The site on Mediator of RNA polymerase II transcription subunit 18 from Eurotiomycetidae posed a mixed chemical problem. Its helices and strands presented hydrophobic side chains among charged and polar groups, so a binder had to cover greasy surface without stranding its own polar atoms or the target's. All structures and binding effects described here were computed, and none was measured.

Target sequence: MHEFLLFAPVPVQQHHELLQQLSGLTAMQPRHRLERCLLFKANRKATRINTRLGGGSQDVQGAEIQRLFKMLNGSTYYVRVVGVVNRTDFGASADDYDHESQFWRMEWRDIPEAGIRSGVTSRLIANAALPQGDIVKVMETWGYTFVNEYVVEGDVFIYNDTTLFLHRVLNYPEDSQTAQTPRTTLPPLKDLTLLDRSGSYLLQASITVQDGVSSESATQRLYGLRDQLRTAVKLEQADRLSLDTRVK

Starting minibinder, 63 residues in three helices: MSDEEAIKEFFRGLDEFQKIILRQMYHSKDKEKKRMVDAFIDYFRKYSGEDDPDFQEFLRVLR

Computed backbone of the complex, before any changes:
Amino acid sequence: MHEFLLFAPVPVQQHHELLQQLSGLTAMQPRHRLERCLLFKANRKATRINTRLGGGSQDVQGAEIQRLFKMLNGSTYYVRVVGVVNRTDFGASADDYDHESQFWRMEWRDIPEAGIRSGVTSRLIANAALPQGDIVKVMETWGYTFVNEYVVEGDVFIYNDTTLFLHRVLNYPEDSQTAQTPRTTLPPLKDLTLLDRSGSYLLQASITVQDGVSSESATQRLYGLRDQLRTAVKLEQADRLSLDTRVK
Amino acid sequence: MSDEEAIKEFFRGLDEFQKIILRQMYHSKDKEKKRMVDAFIDYFRKYSGEDDPDFQEFLRVLR
Repeated sequence: MHEFLLFAPVPVQQHHELLQQLSGLTAMQPRHRLERCLLFKANRKATRINTRLGGGSQDVQGAEIQRLFKMLNGSTYYVRVVGVVNRTDFGASADDYDHESQFWRMEWRDIPEAGIRSGVTSRLIANAALPQGDIVKVMETWGYTFVNEYVVEGDVFIYNDTTLFLHRVLNYPEDSQTAQTPRTTLPPLKDLTLLDRSGSYLLQASITVQDGVSSESATQRLYGLRDQLRTAVKLEQADRLSLDTRVK
Repeated sequence: MSDEEAIKEFFRGLDEFQKIILRQMYHSKDKEKKRMVDAFIDYFRKYSGEDDPDFQEFLRVLR
């Protein structure tokens, strides 16, 4: 499964007008969304992998296996766990907000492909649904370490097969570096702080393509969308390093 | 540790989400990702044999 993307930064002063323009384009009202995002890193033991793999006449093949082992056993990637929450969940008691009954999506995103000629960001992705249960226990059992959590606030529009997500990141009032486990309750929404102090939003236009389906149509549709929106925003490919999802 | 033991230890240590990642890599048009999985298939077959139960389970995971 591949994801194709364009991005535009949106100053806070332009946000309301852009919502109206996106509503007009898509024939939709803005669908407000709050996402609780839990970030985990793989914490696999960096087992000394037998370097004899790929010895002899197959040195190139052995190098590929070592790359695979380092990718999956070397604590080299993040997993994002995402749950849609309601505004009323913020400030709610543990009796009124139960994260174990919540639907969660696990997300892995590769670094973007190195090709710049398409003018569209492209990356391999993996998703898994976790419809219910103790997500914290599942991630711990699988050997993932909690890193931090944050909230994504925004509005979703659908234009054909393109998802338009106009959003910004909110941080919890306490430093996430002090938290060792995900929160069991959410603070009042007004107590969250903006990651970007300017209040700027990010417009993300994305198309997901199944493997074995042509990607030319996805790129052409994103270009068409960029042209339709050119008076409002500059949808562009993001810098590959800004989208580097590898653990450093 | 033998090469066969290292290959089987790697496979047996995978969680369900890592298996999904491997499946995405195997079916990907990204040649580098596919090459890594293809190399692992070839080594797993070479050291364990085609009829090995762990190898057959790995092929099932990639399906």

Each mutant was made from, and compared with, the best design so far, called the template. All changes were in the binder.

## Mutant 1

The predicted verdict on I7V/M25A/D42E was that binding worsened. In helix 2, M25 had rested on target L68 and M71, whereas alanine only grazed M71 and L124. The shorter V7 lost target L53, and E42 lost the hydrogen bond to target Q61. Reduced hydrophobic coverage was a plausible cause, although no change was isolated.

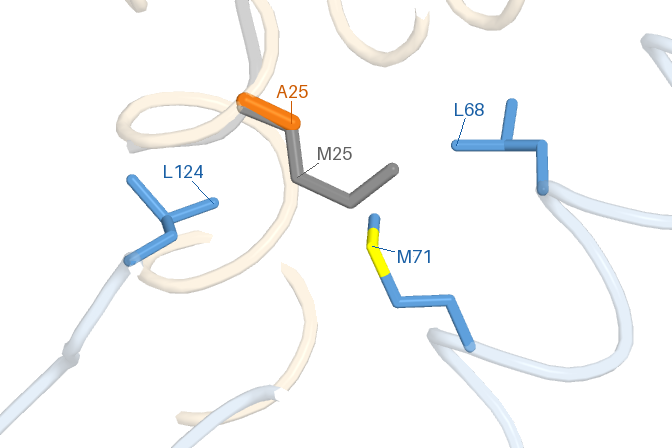
M25A near target L68, M71 and L124, with the old side chain gray, the new one orange and target residues blue. In every panel, a dashed line is a polar contact in that particular model; a bond that most other predictions lack is treated as absent in the text.

## Mutant 2

Introduced into helix 2, E16P/Q24A improved the predicted affinity. Proline, which suits the start of a helix, kept the contact with target W142. A24 gave up glutamine's hydrogen bond to the target M1 backbone and its contact with A126, but still met L124. Neither residue gained a contact that explained the result. This mutant became the template.

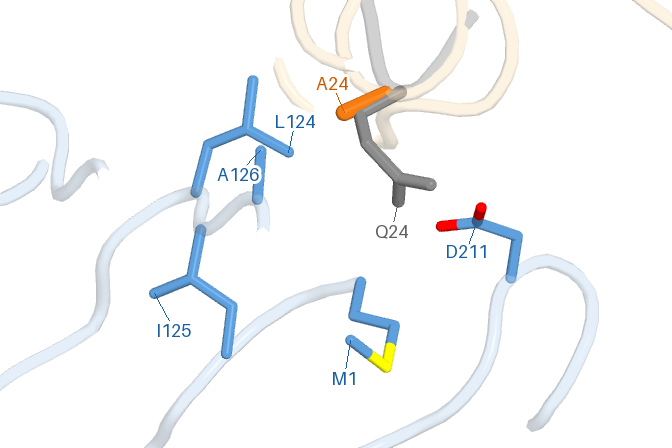
Q24A with target M1, L124 and A126.

## Mutant 3

With F17Y/A39I, the modelled result was a large loss of binding. F17, in helix 2, had occupied a largely hydrophobic strand surface formed by target V79, M106, E107, W108 and A126 to A128. Tyrosine lost E107 and A126 to A128 and reached Y144 instead, while binder Q18 lost its hydrogen bond to target Y77. The hydroxyl may have suited this surface poorly, but I39, which added target E64 to its neighbours Q61 and I65, could also have crowded helix 3.

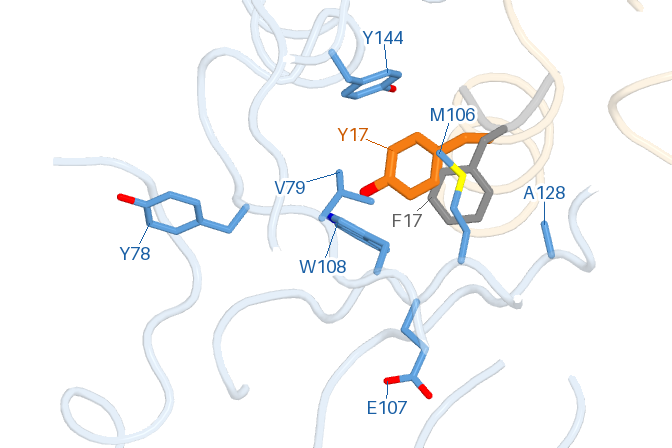
F17Y with target V79, M106, W108 and Y144.

## Mutant 4

The sequence containing F17S/S28A/F40M was predicted to bind more loosely. S17 kept only target M106 from the old site, turning to W142 and hydrogen-bonding to Y144, while binder D15 lost its own bond to Y144. In helix 3, F40 had spanned target I65, L68 and F69, but methionine reached only L68. A28 retained target L124, so positions 17 and 40 were the likelier liabilities.

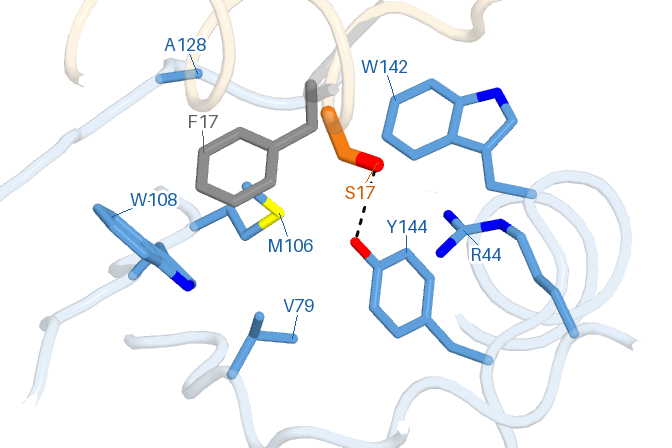
F17S with target M106, W108, W142 and Y144.

## Mutant 5

For A6V/F10P/F17N, computed binding worsened sharply. The pose shifted, and the polar N17 touched only target M106 and Y144. F10 had covered target L68, F69, L72 and N73, whereas proline met I49 and F69 and probably strained helix 1. V6 made no lasting contact. Either phenylalanine replacement could have driven the loss.

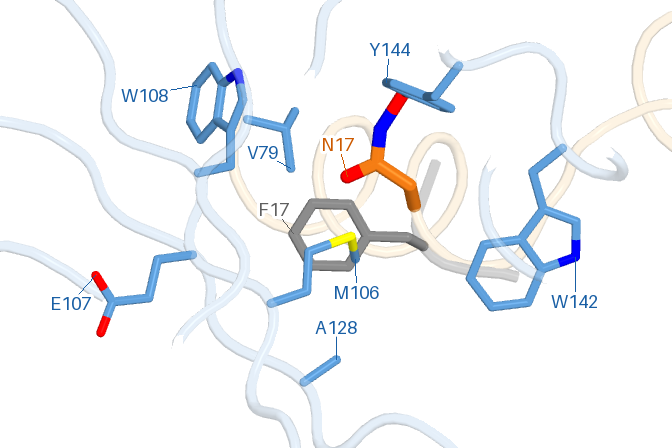
F17N with target V79, M106, W108 and Y144.

## Mutant 6

P16E/K29R left the predicted affinity essentially conserved. E16 contacted target W142 as proline had. In the loop after helix 2, R29 traded a hydrogen bond to the target V213 backbone for contacts with H2 and F4, a salt bridge to E113 and a hydrogen bond to S215. These either added little or offset the removal of proline. The template was retained.

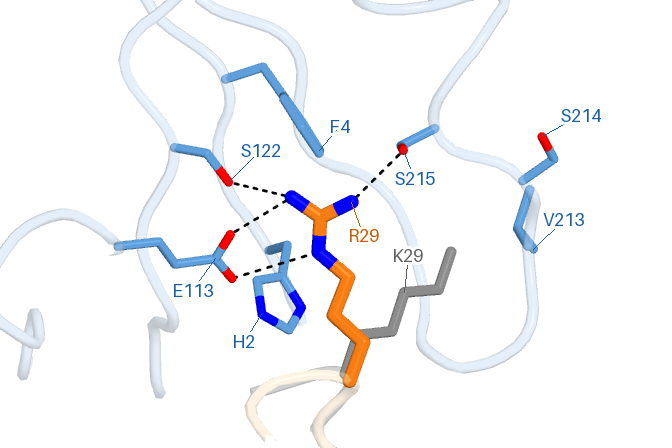
K29R with target H2, F4, E113 and S215.

## Mutant 7

When the binder took on K29A/M36N, the model indicated a loss of binding. M36, in helix 3, had lain along target E64, R67 and L68. In a shifted pose, asparagine met V60 and E64 and hydrogen-bonded to the A63 and E64 backbone, leaving L68. A29 lost the bond to target V213. The new polar contacts apparently did not repay these losses.

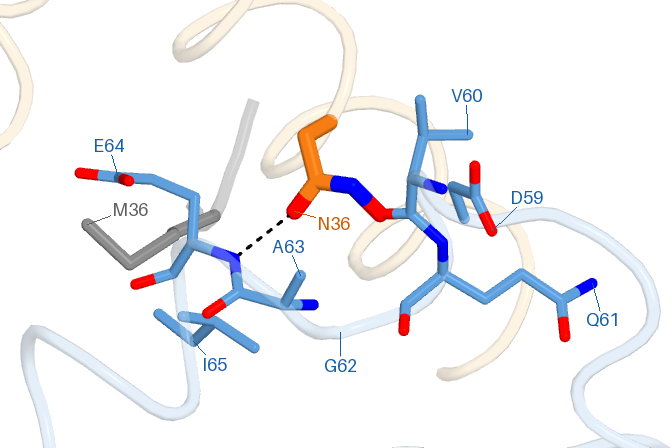
M36N with target V60, A63 and E64, the old binder overlaid on the new pose.

## Mutant 8

The mutant carrying M1Q/F40S was expected to hold the target more loosely. Binder Q1 only brushed target T47 and R48, where methionine had made no stable contact. S40 lost target F69 and scarcely reached I65 and L68. Because position 1 was peripheral, the result most likely reflected removal of the aromatic ring from this hydrophobic helix face.

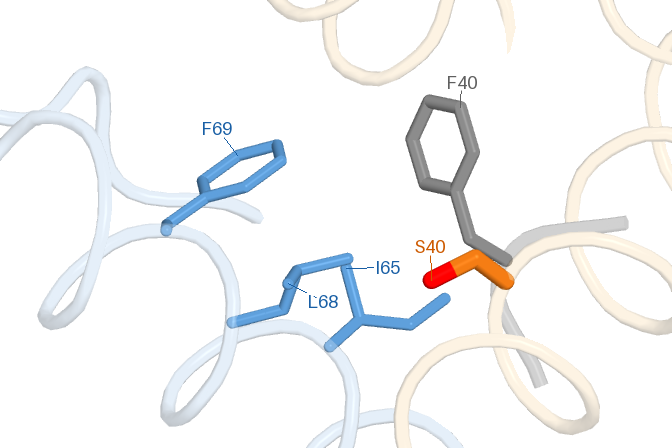
F40S with target I65, L68 and F69.

## Mutant 9

The predicted verdict on Q18H/L22F/F40V was much weaker binding. In helix 2, Q18 had hydrogen-bonded to target R44, Y77 and the L72 backbone, but histidine merely lay against R44. V40, like serine, hardly reached target I65 and L68. F22 kept target L68 and added L72, which evidently did not compensate for the lost polar network and aromatic packing.

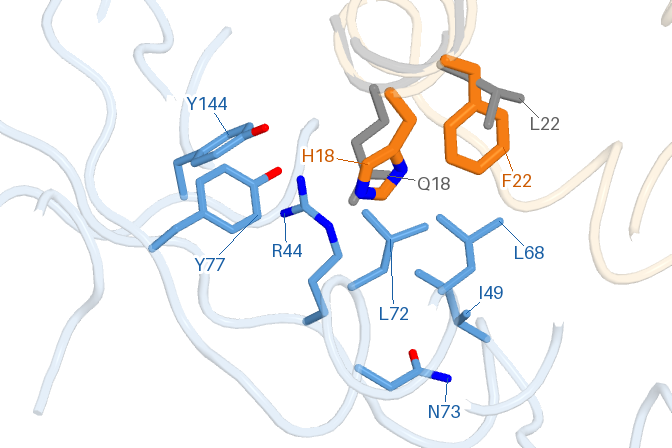
Q18H and L22F with target R44, L68, L72 and Y77.

## Mutant 10

Introducing F17L/H27Y/K46E gave a computed affinity close to the template's, and the changes were not kept. Leucine preserved all of the F17 contacts except target E107, suggesting that this surface did not require an aromatic ring. Y27 added target G212 to its contact with D211, and E46 hydrogen-bonded to target Q58, which lysine had only skimmed. Neither brought a net benefit in this combination.

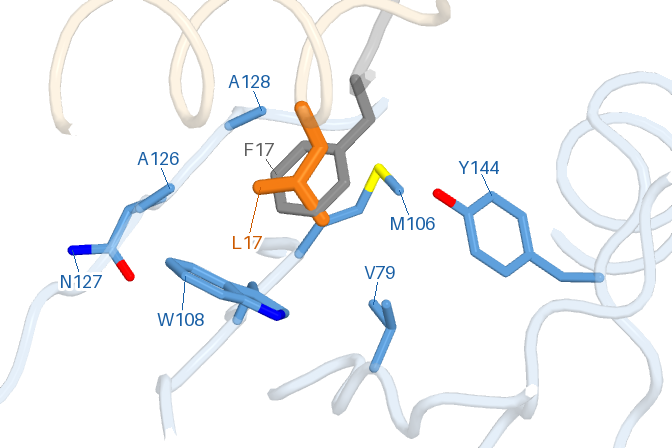
F17L with target V79, M106, W108 and A126 to A128.

## Mutant 11

L14H/D15N/M36Y resulted in a large predicted loss of binding. In the loop before helix 2, D15 had formed a salt bridge with target R44. Neutral asparagine lost it, while keeping W142 and the hydrogen bond to Y144. H14 exchanged a faint contact with target L72 for a backbone hydrogen bond to W142. Y36 had the same partners as methionine, so the missing charge was the most visible defect, though not an isolated one.

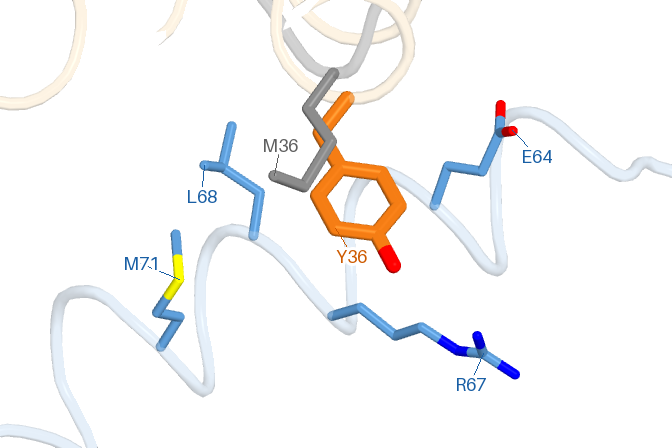
M36Y with target E64, R67 and L68.

## Mutant 12

The sequence containing A39F/K46Q bound more loosely in the model. A39 had sat against target Q61 and I65, whereas phenylalanine met Q61 and E64 and lost I65. Binder D42 also lost its bond to target Q61. Position 46 only moved its marginal contact from target Q58 to G54. Together with mutant 3, this suggested little room for bulk at position 39.

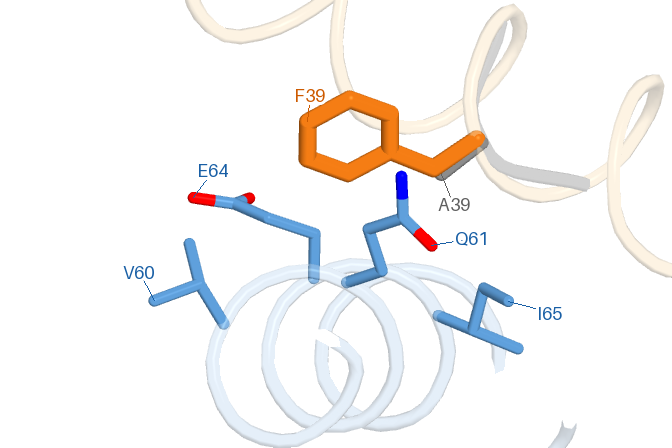
A39F with target Q61, E64 and I65.

## Mutant 13

For P16H/L22M/H27Y, predicted binding worsened. H16 lost target W142, which both proline and glutamate had contacted, and M22 moved from target L68 to L72. Y27 made the same contacts with target D211 and G212 as in the neutral mutant 10, pointing to position 16 or 22 as the likelier cause.

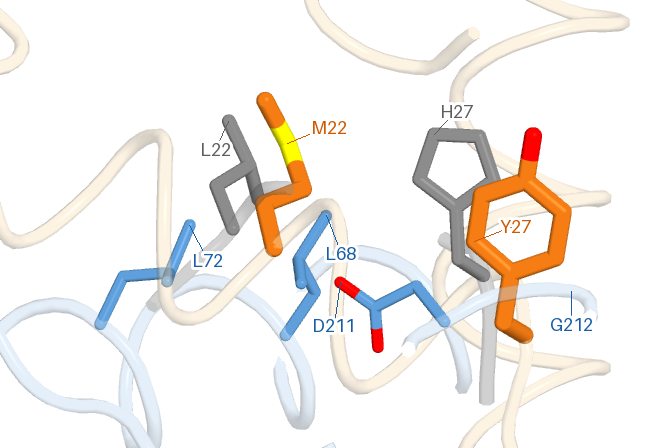
H27Y and L22M with target L68, L72, D211 and G212.

## Mutant 14

Placed in helix 3, M36E/D42E severely compromised the computed affinity. E36 gained a salt bridge to target R67 but lost L68 and set a negative charge beside E64. E42 again barely reached target Q61. As with asparagine at position 36, a polar interaction seemed a poor substitute for methionine's hydrophobic packing.

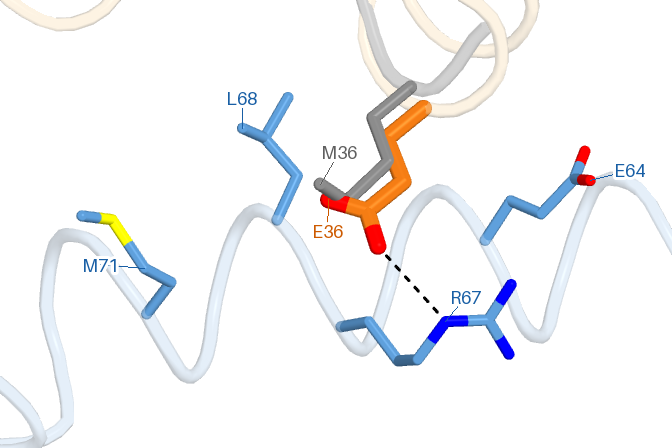
M36E with target E64, R67 and L68.

## Mutant 15

With D15V/Q18F, the expected result was a steep loss of binding. V15 kept target W142 but lost the R44 salt bridge and the Y144 hydrogen bond. F18 lay against target L72 and Y144 but could form none of glutamine's side-chain hydrogen bonds. Target R44 thus lost both side-chain partners, which probably outweighed the added hydrophobic contact.

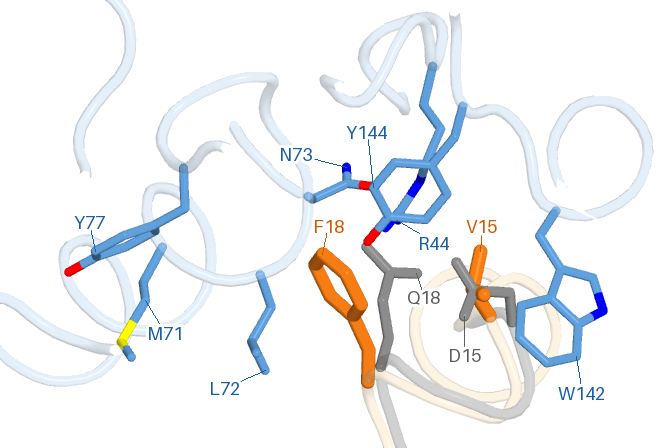
Q18F and D15V with target R44, L72, Y77, W142 and Y144.

## Mutant 16

The A6G/A24L/D42S sequence was predicted to bind far more loosely. L24 contacted target A126 instead of L124, and binder H27 lost target D211, suggesting that the larger side chain crowded helix 2 against the strand. G6 traded a slight contact with target F69 for one with I49 and may have destabilized helix 1. S42 lost the hydrogen bond to target Q61.

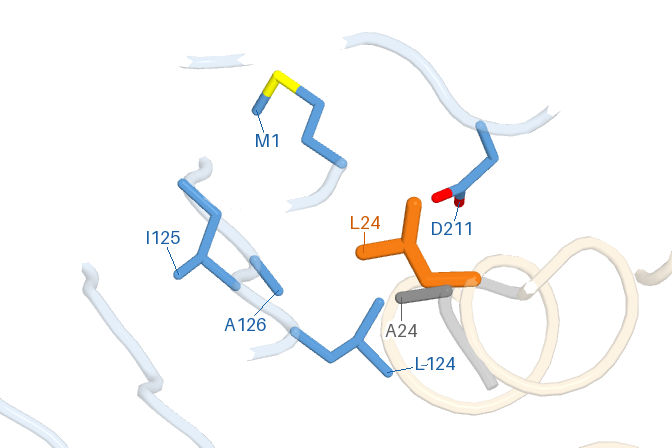
A24L with target L124, A126 and D211.

## Mutant 17

The computed verdict on K33H/D42T was that binding held roughly steady, and the template stayed. In helix 3, H33 replaced lysine's salt bridge to target D110 with a hydrogen bond and moved from M71 to L124. T42 lost the bond to target Q61. That bond therefore appeared dispensable, and was unlikely by itself to explain the earlier losses involving position 42.

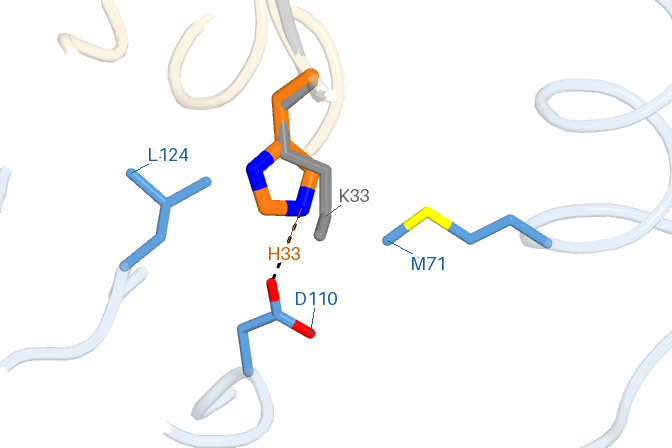
K33H with target M71, D110 and L124.

## Mutant 18

Introduced together, F17A/I20A/Y43R improved the predicted affinity, and this mutant became the template. In helix 3, R43 kept tyrosine's packing against target Q61 and I65, and replaced a hydrogen bond to the Q58 backbone with a D59 salt bridge and a Q61 hydrogen bond. A17 retained only target M106. However, A20 settled on target A126, which isoleucine had only grazed, and binder I21 gained L72 and A126. Smaller side chains may have let helix 2 seat more closely, but their contribution could not be separated from that of R43.

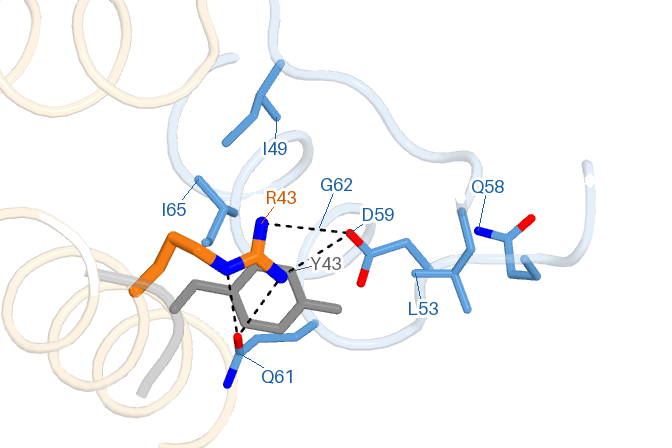
Y43R with target D59, Q61 and I65.

## Final design

The best design overall was mutant 18, which carried E16P/F17A/I20A/Q24A/Y43R relative to the start. It was predicted to bind far better than the starting binder, with a confidently modelled interface.

Final sequence: MSDEEAIKEFFRGLDPAQKAILRAMYHSKDKEKKRMVDAFIDRFRKYSGEDDPDFQEFLRVLR

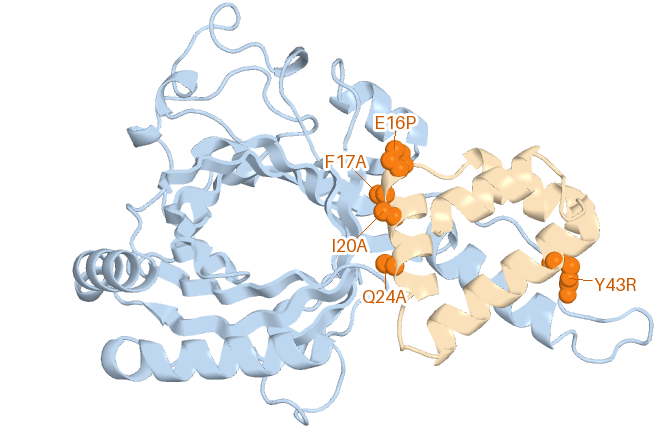
The final complex, with the target pale blue, the binder pale orange and side chains differing from the start as orange spheres.

## Requirements of the site

Because the changes were made in groups, each preference remained an inference. The predictions favored hydrophobic coverage of the target helix bearing I65, L68, F69, M71 and L72, supplied by binder F10, I21, L22, M25, M36 and F40. Beside it, they favored an acidic residue at binder position 15 and glutamine at 18, paired with target R44, Y77 and Y144.

Against the target strands, the predictions favored small nonpolar residues, with alanine at binder positions 17, 20 and 24, although position 17 also accommodated phenylalanine or leucine. Proline or glutamate at 16 maintained contact with target W142. In helix 3, the favored combination was alanine at 39 and arginine at 43, the latter reaching target D59. Binder positions 27, 29, 33, 42 and 46 each tolerated at least one substitution.

The changes to avoid, on these predictions, were polar groups at binder positions 17 and 36, bulk at 24 and 39, replacement of F10 or F40, truncation of M25, and any loss of the polar network that D15 and Q18 formed around target R44.